# Side-chain changes in an antibody Fv against a Succinimonas STAS domain protein

A helical glutamate, set next to a tyrosine in an otherwise rather hydrophobic patch, distinguished the binding site on this STAS domain-containing protein from Succinimonas. The binder was an antibody Fv with a heavy chain (HC) and a light chain (LC). Nothing was measured experimentally, and all structures and binding effects are computational predictions.

Target sequence: MDITITENDTHTLMAVSGRIDAITSPDLDAKFNEYHENARKKAAKLPVVLDLSQAEYISSAGLRSVLKMAKTCNAEKNRLLICGIQPLVYEVFRISGFVSILTIVNTREDALAML

Starting design: VH: EVQLVQSGAEVKKPGASVKVSCKASGYNITDYGLYWVRQAPGQGLEWIGEIQAEYGITNFNEKFKSRATLTVDTSTSTAYLELSSLRSEDTAVYYCARPSFDDYWGQGTLVTVSS VL: DIQMTQSPSSLSASVGDRVTITCKASQNINQVLAWFQQKPGKAPKGLIYSASRLASGVPSRFSGSGSGTDFTLTISSLQPEDFATYYCQQYYGGTVTFGQGTKVEIK

Modelled complex:
Amino acid sequence: MDITITENDTHTLMAVSGRIDAITSPDLDAKFNEYHENARKKAAKLPVVLDLSQAEYISSAGLRSVLKMAKTCNAEKNRLLICGIQPLVYEVFRISGFVSILTIVNTREDALAML
Amino acid sequence: EVQLVQSGAEVKKPGASVKVSCKASGYNITDYGLYWVRQAPGQGLEWIGEIQAEYGITNFNEKFKSRATLTVDTSTSTAYLELSSLRSEDTAVYYCARPSFDDYWGQGTLVTVSS
Amino acid sequence: DIQMTQSPSSLSASVGDRVTITCKASQNINQVLAWFQQKPGKAPKGLIYSASRLASGVPSRFSGSGSGTDFTLTISSLQPEDFATYYCQQYYGGTVTFGQGTKVEIK
């Protein structure tokens, strides 16, 4: 699993590739927490775009990491937008009943248009 | 084996409320979303809403939002649909369903609303 | 709100016929579409999810295709047990809408 974070003047882009499972989700948690703490210290509250277009698999542990990110953003009144979810990964979000509590859009372009 | 078993048929007067139960077995009810769908006699399927039991989060068809309540008792693995201010057009078979790759439906509950 | 329109509303066919049912979404829903079969007095049964993926235990004569707004369910060789009503369902973005249904009857 690879995670890249790109900051600009309108948003923070987190791009994730590979598998988000019980082995890799702690790395996702750690990377987001590090970013989040640094953003808080700088008083920089930019929307976060989580791009899952290269994430080919998500487990229940991975899904819980995404939910934790969403909860953290919501608690600070910061937006989290999730985009590019592959069809089978989308089904994991759907069968778990969490689609309605996340802001999920089709493409990165669609996410950026909502900023 | 996954099973959804619903409560028995109900006869109600206009203005009353009805509470339909859906007992889940063979899986942990908190791991999945649960749909409620109804079908009036001779009519198509109509989605009422969904509940995610772990978080108690609901999402409704706007048509039902003011009259429908979805709950889950996790200790008994039982979901409930309560529909208030009943009208004759609420006469239908009410289904609970767990969306998944291996889709599961309750047997249905006939609710008849007549004076 | 996402509206789903099925065509035709009913059709008559013989055993062995190829049957095609279409479903049109009022907006782009990617592949976030399911197909259901329902026989009288029974709960619906899932056939297809993600527009084209067969649910477990569904015969290979059923297939789904499409993306965006236009979707198709095909039964390659109709069997006696396939006479039923078929529904499409969108589940995009946390709301759910069914098409009005297509009744497949014996000719």
């Amino acid at each position: 699993m690879d995670i890249t974070i790109t900051e600009n003047d309108t948003h923070t882009l987190m791009a994730v590739s590979g598998r988000i499972d019980a082995i890799t989700s702690p790395d996702l948690d750690a990377k987001f927490n590090e970013y989040h703490e640094n953003a808080r210290k700088k008083a920089a509250k930019l929307p976060v775009v989580l791009d899952l277009s290269q994430a080919e698999y998500i487990s229940s542990a991975g899904l819980r990491s995404v939910l934790k990110m969403a909860k953290t953003c919501n608690a600070e009144k910061n937006r989290l937008l999730i985009c590019g979810i592959q069809p089978l990964v989308y089904e994991v979000f759907r069968i778990s009943g969490f689609v309605s509590i996340l802001t999920i859009v089709n493409t990165r372009e669609d996410a950026l248009a909502m900023l | 084996e996954v099973q959804l078993v619903q409560s028995g048929a109900e006869v109600k007067k206009p203005g009353a409320s009805v509470k339909v139960s859906c007992k889940a077995s063979g899986y942990n009810i908190t791991d999945y979303g649960l749909y409620w769908v109804r079908q009036a006699p001779g009519q198509g399927l109509e989605w009422i809403g969904e509940i995610q039991a772990e978080y108690g989060i609901t999402n409704f068809n706007e048509k039902f939002k003011s009259r429908a309540t979805l709950t889950v008792d996790t200790s008994t693995s039982t979901a409930y649909l309560e529909l208030s201010s009943l009208r004759s057009e609420d006469t239908a078979v009410y289904y609970c369903a767990r969306p998944s790759f291996d889709d599961y439906w309750g047997q249905g509950t006939l609710v008849t609303v007549s004076s | 709100d996402i509206q789903m329109t099925q065509s035709p509303s009913s059709l008559s066919a013989s055993v062995g016929d190829r049957v095609t049912i279409t479903c049109k979404a009022s907006q782009n829903i990617n592949q976030v579409l399911a197909w259901f079969q329902q026989k009288p007095g029974k709960a619906p049964k899932g056939l297809i999810y993600s527009a084209s993926r067969l649910a477990s235990g569904v015969p290979s004569r059923f297939s789904g295709s499409g993306s965006g707004t236009d979707f198709t369910l095909t039964i390659s060789s109709l069997q006696p047990e396939d006479f039923a009503t078929y529904y499409c369902q969108q589940y995009y973005g946390g709301t759910v809408t069914f098409g009005q249904g297509t009744k497949v009857e014996i000719k």

Numbering is sequential along each chain and follows no antibody scheme. In the starting model, the LC met target P87's neighbor L88, along with Y90, E91, R94 and the loop residue N106. The HC covered target I95 to I101 and reached R64. Each mutant was made from, and compared with, the best design so far, called the working design.

## 1. LC V96->I

For LC V96->I, the model expected binding to hold. Neither side chain made steady contact with the target from this CDR-L3 position, so the extra carbon apparently had nothing to engage. The hydrogen bond from LC S50 to target E91 disappeared without an evident cost. Valine was retained.

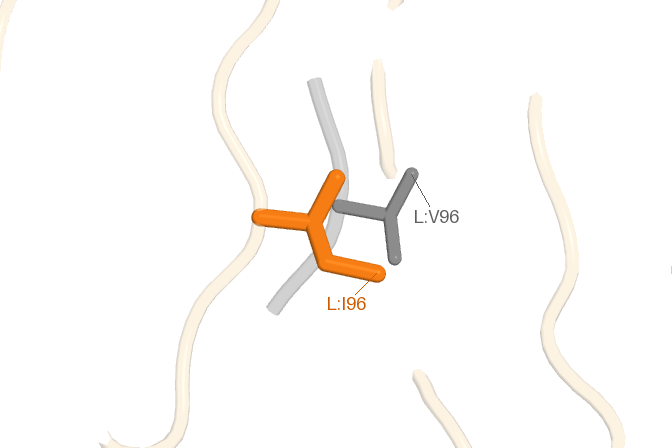
LC V96->I, with no target residue near enough to draw; close-ups show the old side chain in gray, the new in orange and target residues in blue. Only one of the repeated predictions is pictured each time, with dashes for its possible hydrogen bonds; the description keeps to bonds found in a majority of the models.

## 2. HC Y32->M

In the HC Y32->M mutant, the predicted hold on the target was essentially unchanged. Methionine lay against target I95 just as the CDR-H1 tyrosine had, and LC N30 added packing with target N106. An isoleucine offers only a nonpolar surface, which either side chain could plausibly cover. Tyrosine stayed.

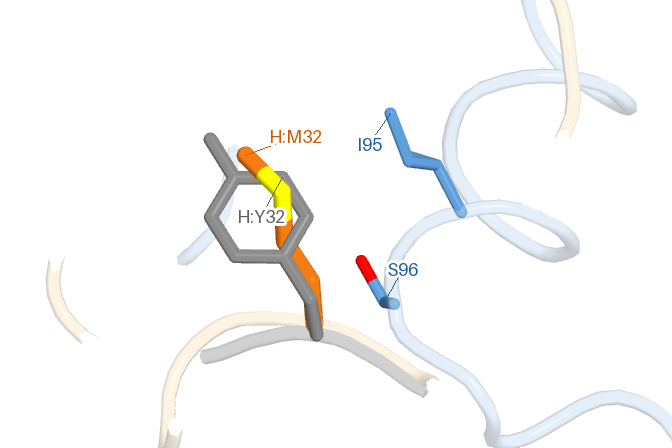
HC Y32->M beside target I95 and S96.

## 3. HC Q52->N

HC Q52->N appeared unfavorable to predicted binding. Like glutamine, asparagine in this CDR-H2 position hydrogen-bonded to the backbone of target S96 and rested against G97 and F98. LC Q31 also gained contact with target P87. The shorter amide may have reached its partners with poorer geometry, but the contacts did not explain the decline. The change was dropped.

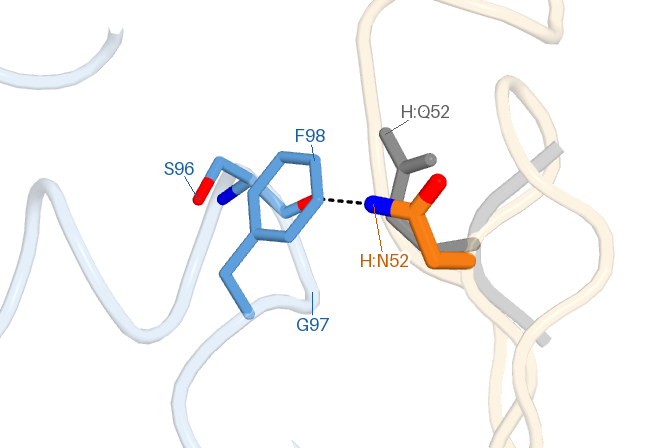
HC Q52->N with target S96, G97 and F98.

## 4. HC Q52->Y

HC Q52->Y came out far behind the working design in the calculations. Tyrosine lay against target S96 and G97 but lost both the hydrogen bond to the S96 backbone and the contact with F98. Together with the asparagine result, this suggested a space suited to the length and flexibility of glutamine, which was kept.

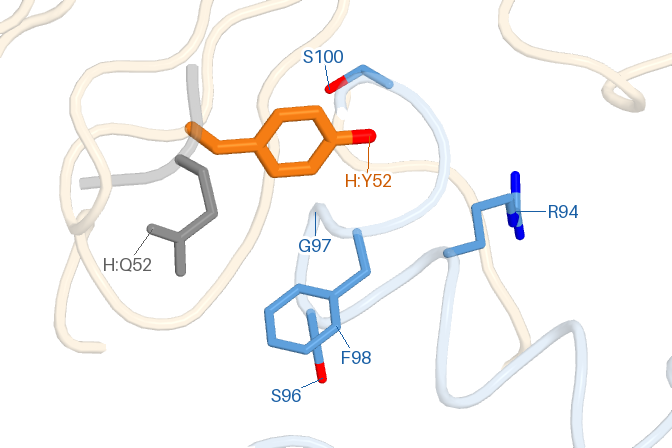
HC Q52->Y with target R94, S96, G97, F98 and S100.

## 5. HC G33->K

The binder bearing HC G33->K was predicted to stick far worse than the working design. Glycine in CDR-H1 had formed a backbone-to-backbone hydrogen bond with target I95, whereas the lysine mutant could not be placed on the target reliably. Such a bond draws the main chains close together, probably leaving no room for a long, charged side chain. Glycine remained.

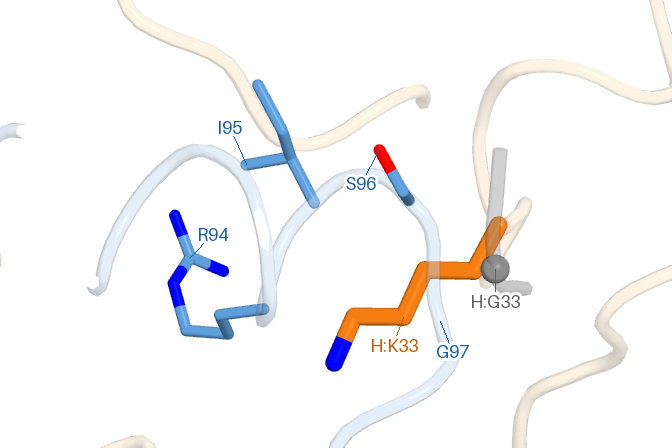
HC G33->K near target R94, I95, S96 and G97.

## 6. HC N59->Q

With HC N59->Q, the model expected about the same binding. Both amides touched target S100 from CDR-H2, and no other contact shifted. A difference of one methylene seemed to matter little here, in contrast to HC position 52. Asparagine was left in place.

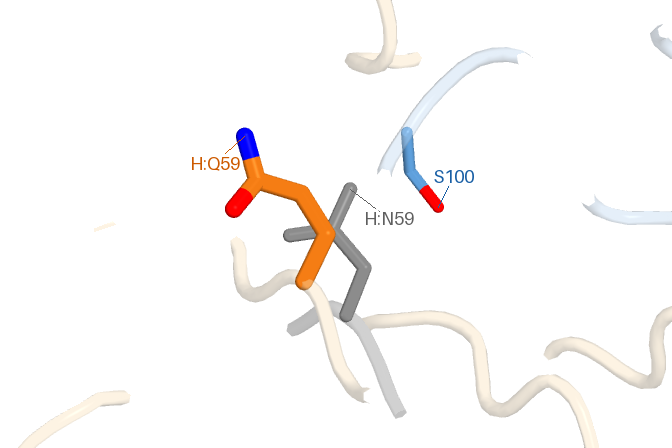
HC N59->Q beside target S100.

## 7. LC Y91->L

In the LC Y91->L mutant, the computed hold on the target was far weaker. The CDR-L3 tyrosine had packed against target Y90, E91 and R94 while hydrogen-bonding to E91; leucine met V99 instead. HC F101 and LC Y49 lost contact with target E91, and LC G93 lost its backbone bond to target Y90. New contact between LC Y92 and target V105 did not compensate.

The spread of these losses suggested that tyrosine organized the interface, using a flat ring and a hydroxyl that leucine lacks. It was retained.

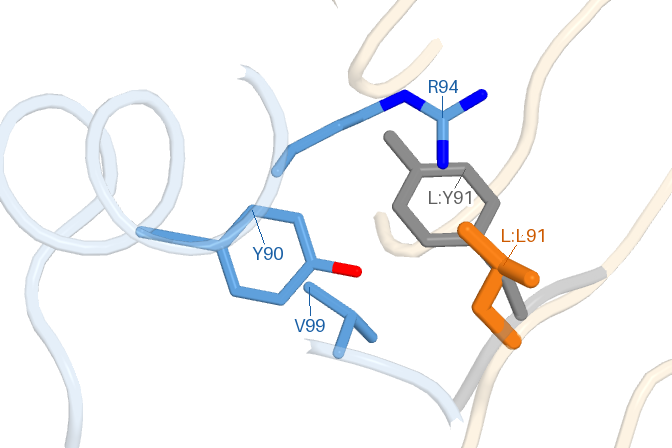
LC Y91->L with target Y90, R94 and V99, the old binder overlaid on the new pose.

## 8. LC G93->F

LC G93->F seemed inconsequential for predicted binding. The CDR-L3 glycine had made a backbone hydrogen bond to target Y90, while phenylalanine only grazed that residue. The position evidently tolerated a ring, but this one established no firm contact. The change was not adopted.

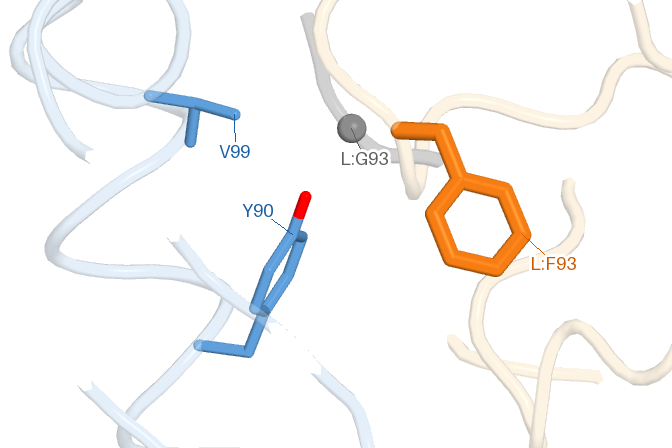
LC G93->F with target Y90 and V99.

## 9. HC E50->N

HC E50->N came out level with the working design in the calculations. The CDR-H2 glutamate had only brushed target R94 and G97, and asparagine was similarly marginal at target S100. The HC S100 backbone gained a hydrogen bond to target R94, while HC Y55 left target L67. Despite the nearby arginine, the negative charge appeared to contribute little. Glutamate stayed.

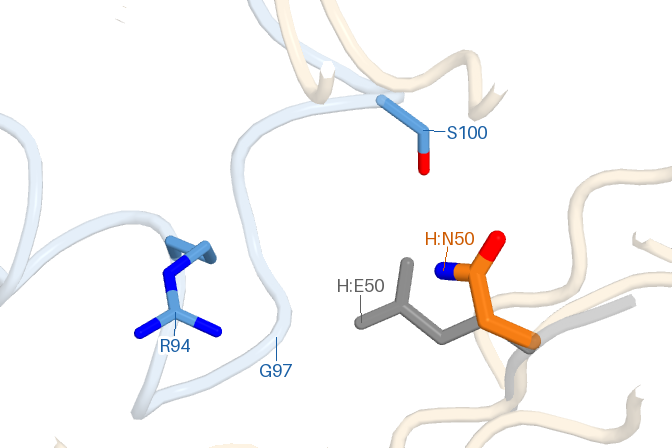
HC E50->N near target R94, G97 and S100.

## 10. LC R53->Y

The binder bearing LC R53->Y was predicted to stick better than the working design. Both residues packed against target L88 from CDR-L2, but an aromatic ring is plausibly a better partner for leucine than a flexible, charged arginine. The HC S100 backbone also bonded to target R94, although that bond had brought no net benefit in the previous mutant. LC Y53 was carried forward.

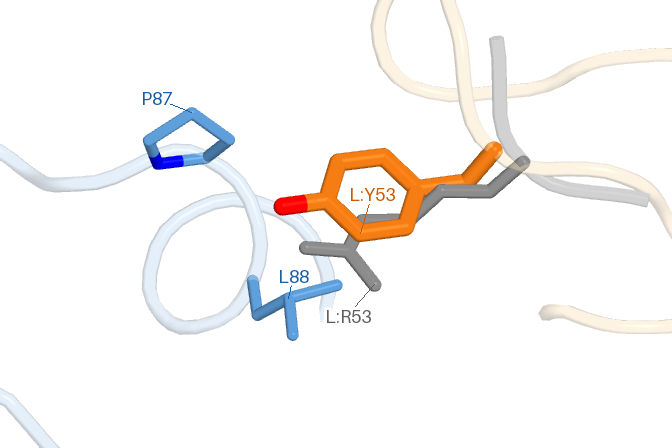
LC R53->Y beside target P87 and L88.

## 11. LC G93->L

For LC G93->L, the model expected binding to stay about level. Leucine preserved the backbone hydrogen bond to target Y90 and reached I104. Meanwhile, HC Y55 lost contact with target L67, and LC Y92, which bonded to target N106 in the working design, lost a hydrogen bond there. The added nonpolar contact may have been offset by these losses, and leucine was not kept.

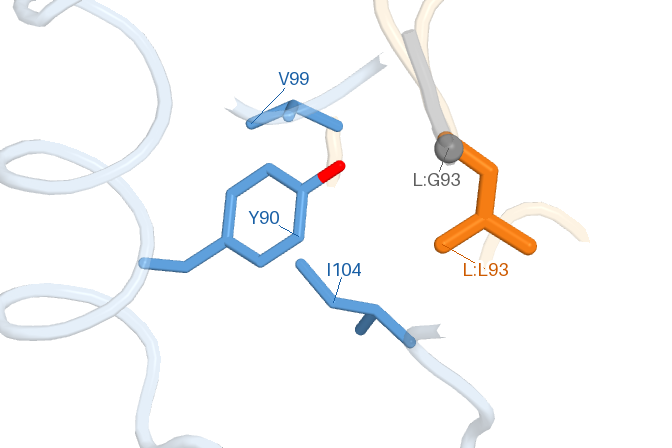
LC G93->L with target Y90, V99 and I104.

## 12. LC Y49->W

In the LC Y49->W mutant, the modelled hold on the target hardly differed. The framework tyrosine had rested against target E91; the larger tryptophan covered L88 as well, and LC Y53 reached target P87. However, hydrogen bonds from HC S100 to target R94 and from LC Y92 to target N106 were lost. Broader packing thus gave no net gain, and tyrosine remained.

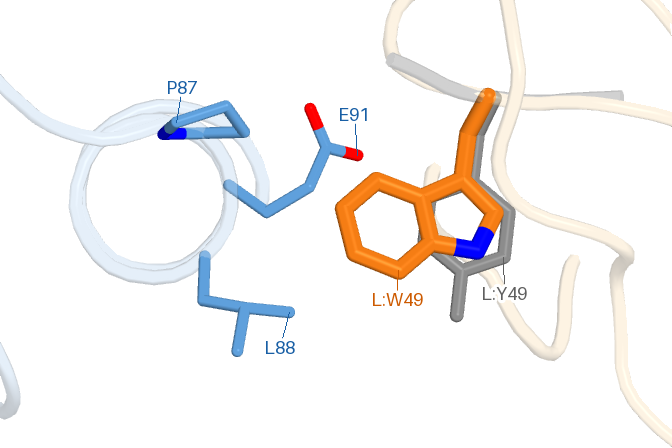
LC Y49->W with target P87, L88 and E91.

## 13. LC Y92->K

LC Y92->K appeared neutral for predicted binding. The CDR-L3 tyrosine had packed against target N106 and hydrogen-bonded to both its backbone and side chain, whereas lysine merely skimmed target Y90 and N106. Also lost were HC Y55 packing with target L67 and the bonds from HC S100 to target R94 and LC S50 to target E91. The contacts did not explain why so much was tolerated. Tyrosine was retained.

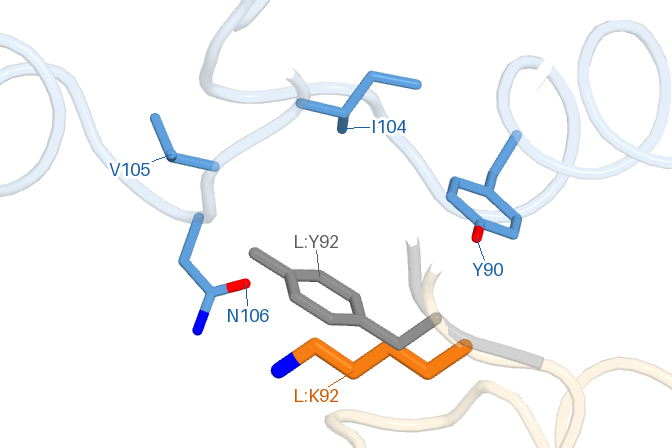
LC Y92->K near target Y90, I104, V105 and N106.

## 14. LC G93->Y

LC G93->Y came out ahead of the working design in the calculations. Tyrosine kept the backbone hydrogen bond to target Y90, packed against Y90, I104 and V105, and added a hydrogen bond to N106. Since neither phenylalanine nor leucine had helped, bulk alone seemed insufficient; the hydroxyl may have secured the ring against the target loop. The phenylalanine comparison was imperfect because it preceded LC R53->Y. LC Y93 joined the working design.

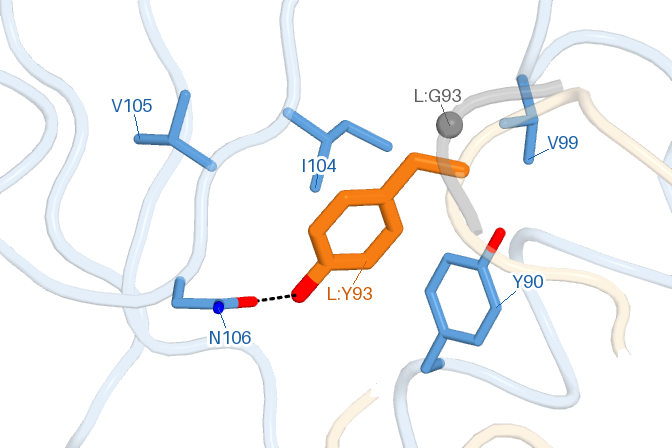
LC G93->Y with target Y90, V99, I104, V105 and N106.

## 15. HC P99->A

The binder bearing HC P99->A was predicted to stick about as well as the working design. Proline in CDR-H3 had lain at the limit of contact with target R94 and I95, while alanine packed against I95. This small contact seemed to add little, and the rigidity of proline appeared dispensable. The change was not taken up.

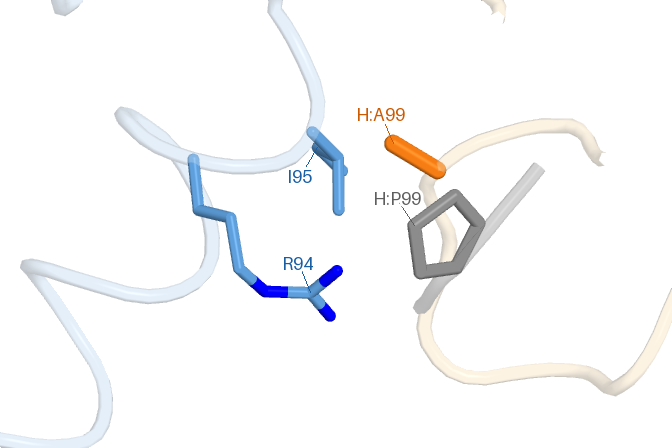
HC P99->A beside target R94 and I95.

## 16. HC E54->I

For HC E54->I, the model expected binding to fall. The CDR-H2 glutamate had formed a salt bridge with target R64, which isoleucine exchanged for packing against F98. HC Q52 regained its bond to the target S96 backbone, which had lapsed in the working design. Neither gain apparently made up for leaving the arginine without its acidic partner, so glutamate was kept.

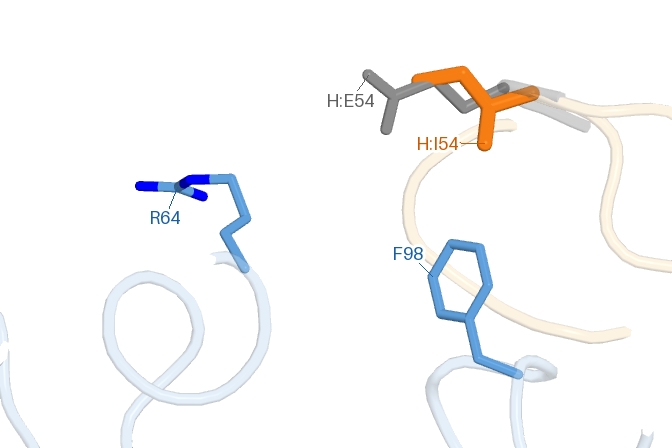
HC E54->I with target R64 and F98.

## 17. LC S50->Y

In the LC S50->Y mutant, the predicted hold on the target was far weaker. The CDR-L2 serine had hydrogen-bonded to target E91, while tyrosine lay against P87 and Y90. Both LC Y92 and LC Y93 lost hydrogen bonds to target N106. Gains came between HC Q52 and the target S96 backbone, HC S100 and target I95, and LC N30 and target N106.

The serine bond had vanished harmlessly in earlier mutants, so the likelier cause was a bulky ring disturbing how the LC sat on the target. Serine stayed.

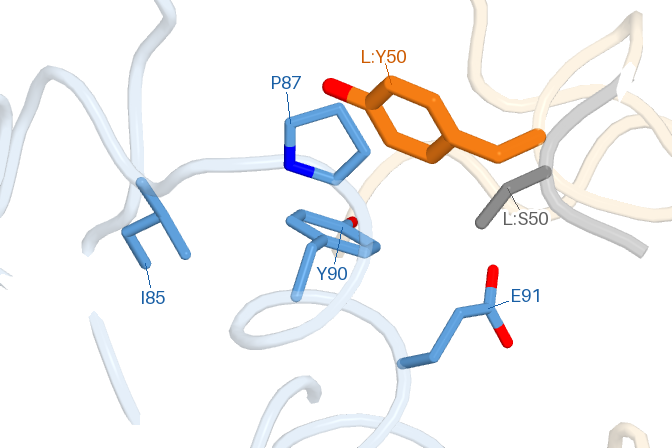
LC S50->Y with target I85, P87, Y90 and E91.

## The final design

The best design overall carried LC R53->Y + LC G93->Y. It was predicted to bind far better than the starting design, and its interface was modelled with confidence.

Final sequence: VH: EVQLVQSGAEVKKPGASVKVSCKASGYNITDYGLYWVRQAPGQGLEWIGEIQAEYGITNFNEKFKSRATLTVDTSTSTAYLELSSLRSEDTAVYYCARPSFDDYWGQGTLVTVSS VL: DIQMTQSPSSLSASVGDRVTITCKASQNINQVLAWFQQKPGKAPKGLIYSASYLASGVPSRFSGSGSGTDFTLTISSLQPEDFATYYCQQYYYGTVTFGQGTKVEIK

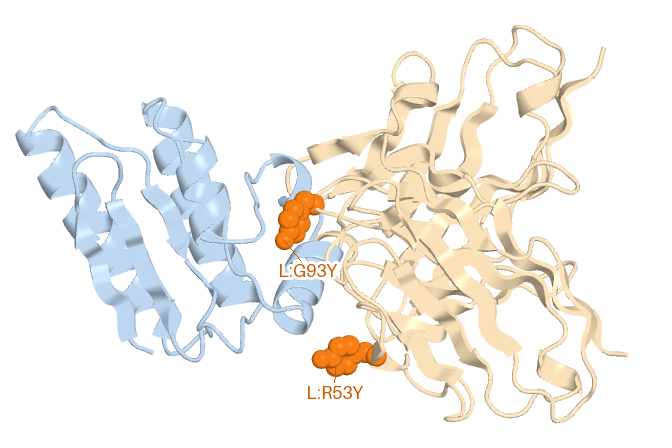
The final complex, with the target in pale blue, the binder in pale orange and side chains that differ from the start as orange spheres.

## What the predictions favored at this site

Target Y90, E91 and R94 appeared to form the core of the site. The predictions favored tyrosine at LC 91, offering both a ring and a hydrogen bond, and a small serine at LC 50. On the HC side, they favored glycine at 33 for close backbone approach to target I95, glutamine at 52 beside target G97 and F98, and an acidic residue at 54 opposite target R64.

Predicted gains came from tyrosines flanking that core: LC 53 against target L88, and LC 93 against the target loop from I104 to N106. HC 32, 50, 59 and 99 and LC 49, 92 and 96 each tolerated the substitution tried, without benefit.

The predictions argued against large side chains at HC 33, HC 52 and LC 50, shortening HC Q52, and replacing LC Y91 or HC E54 with an aliphatic residue. Added bulk was favored where there was room for it and where it could pair packing with a hydrogen bond while preserving the surrounding contacts.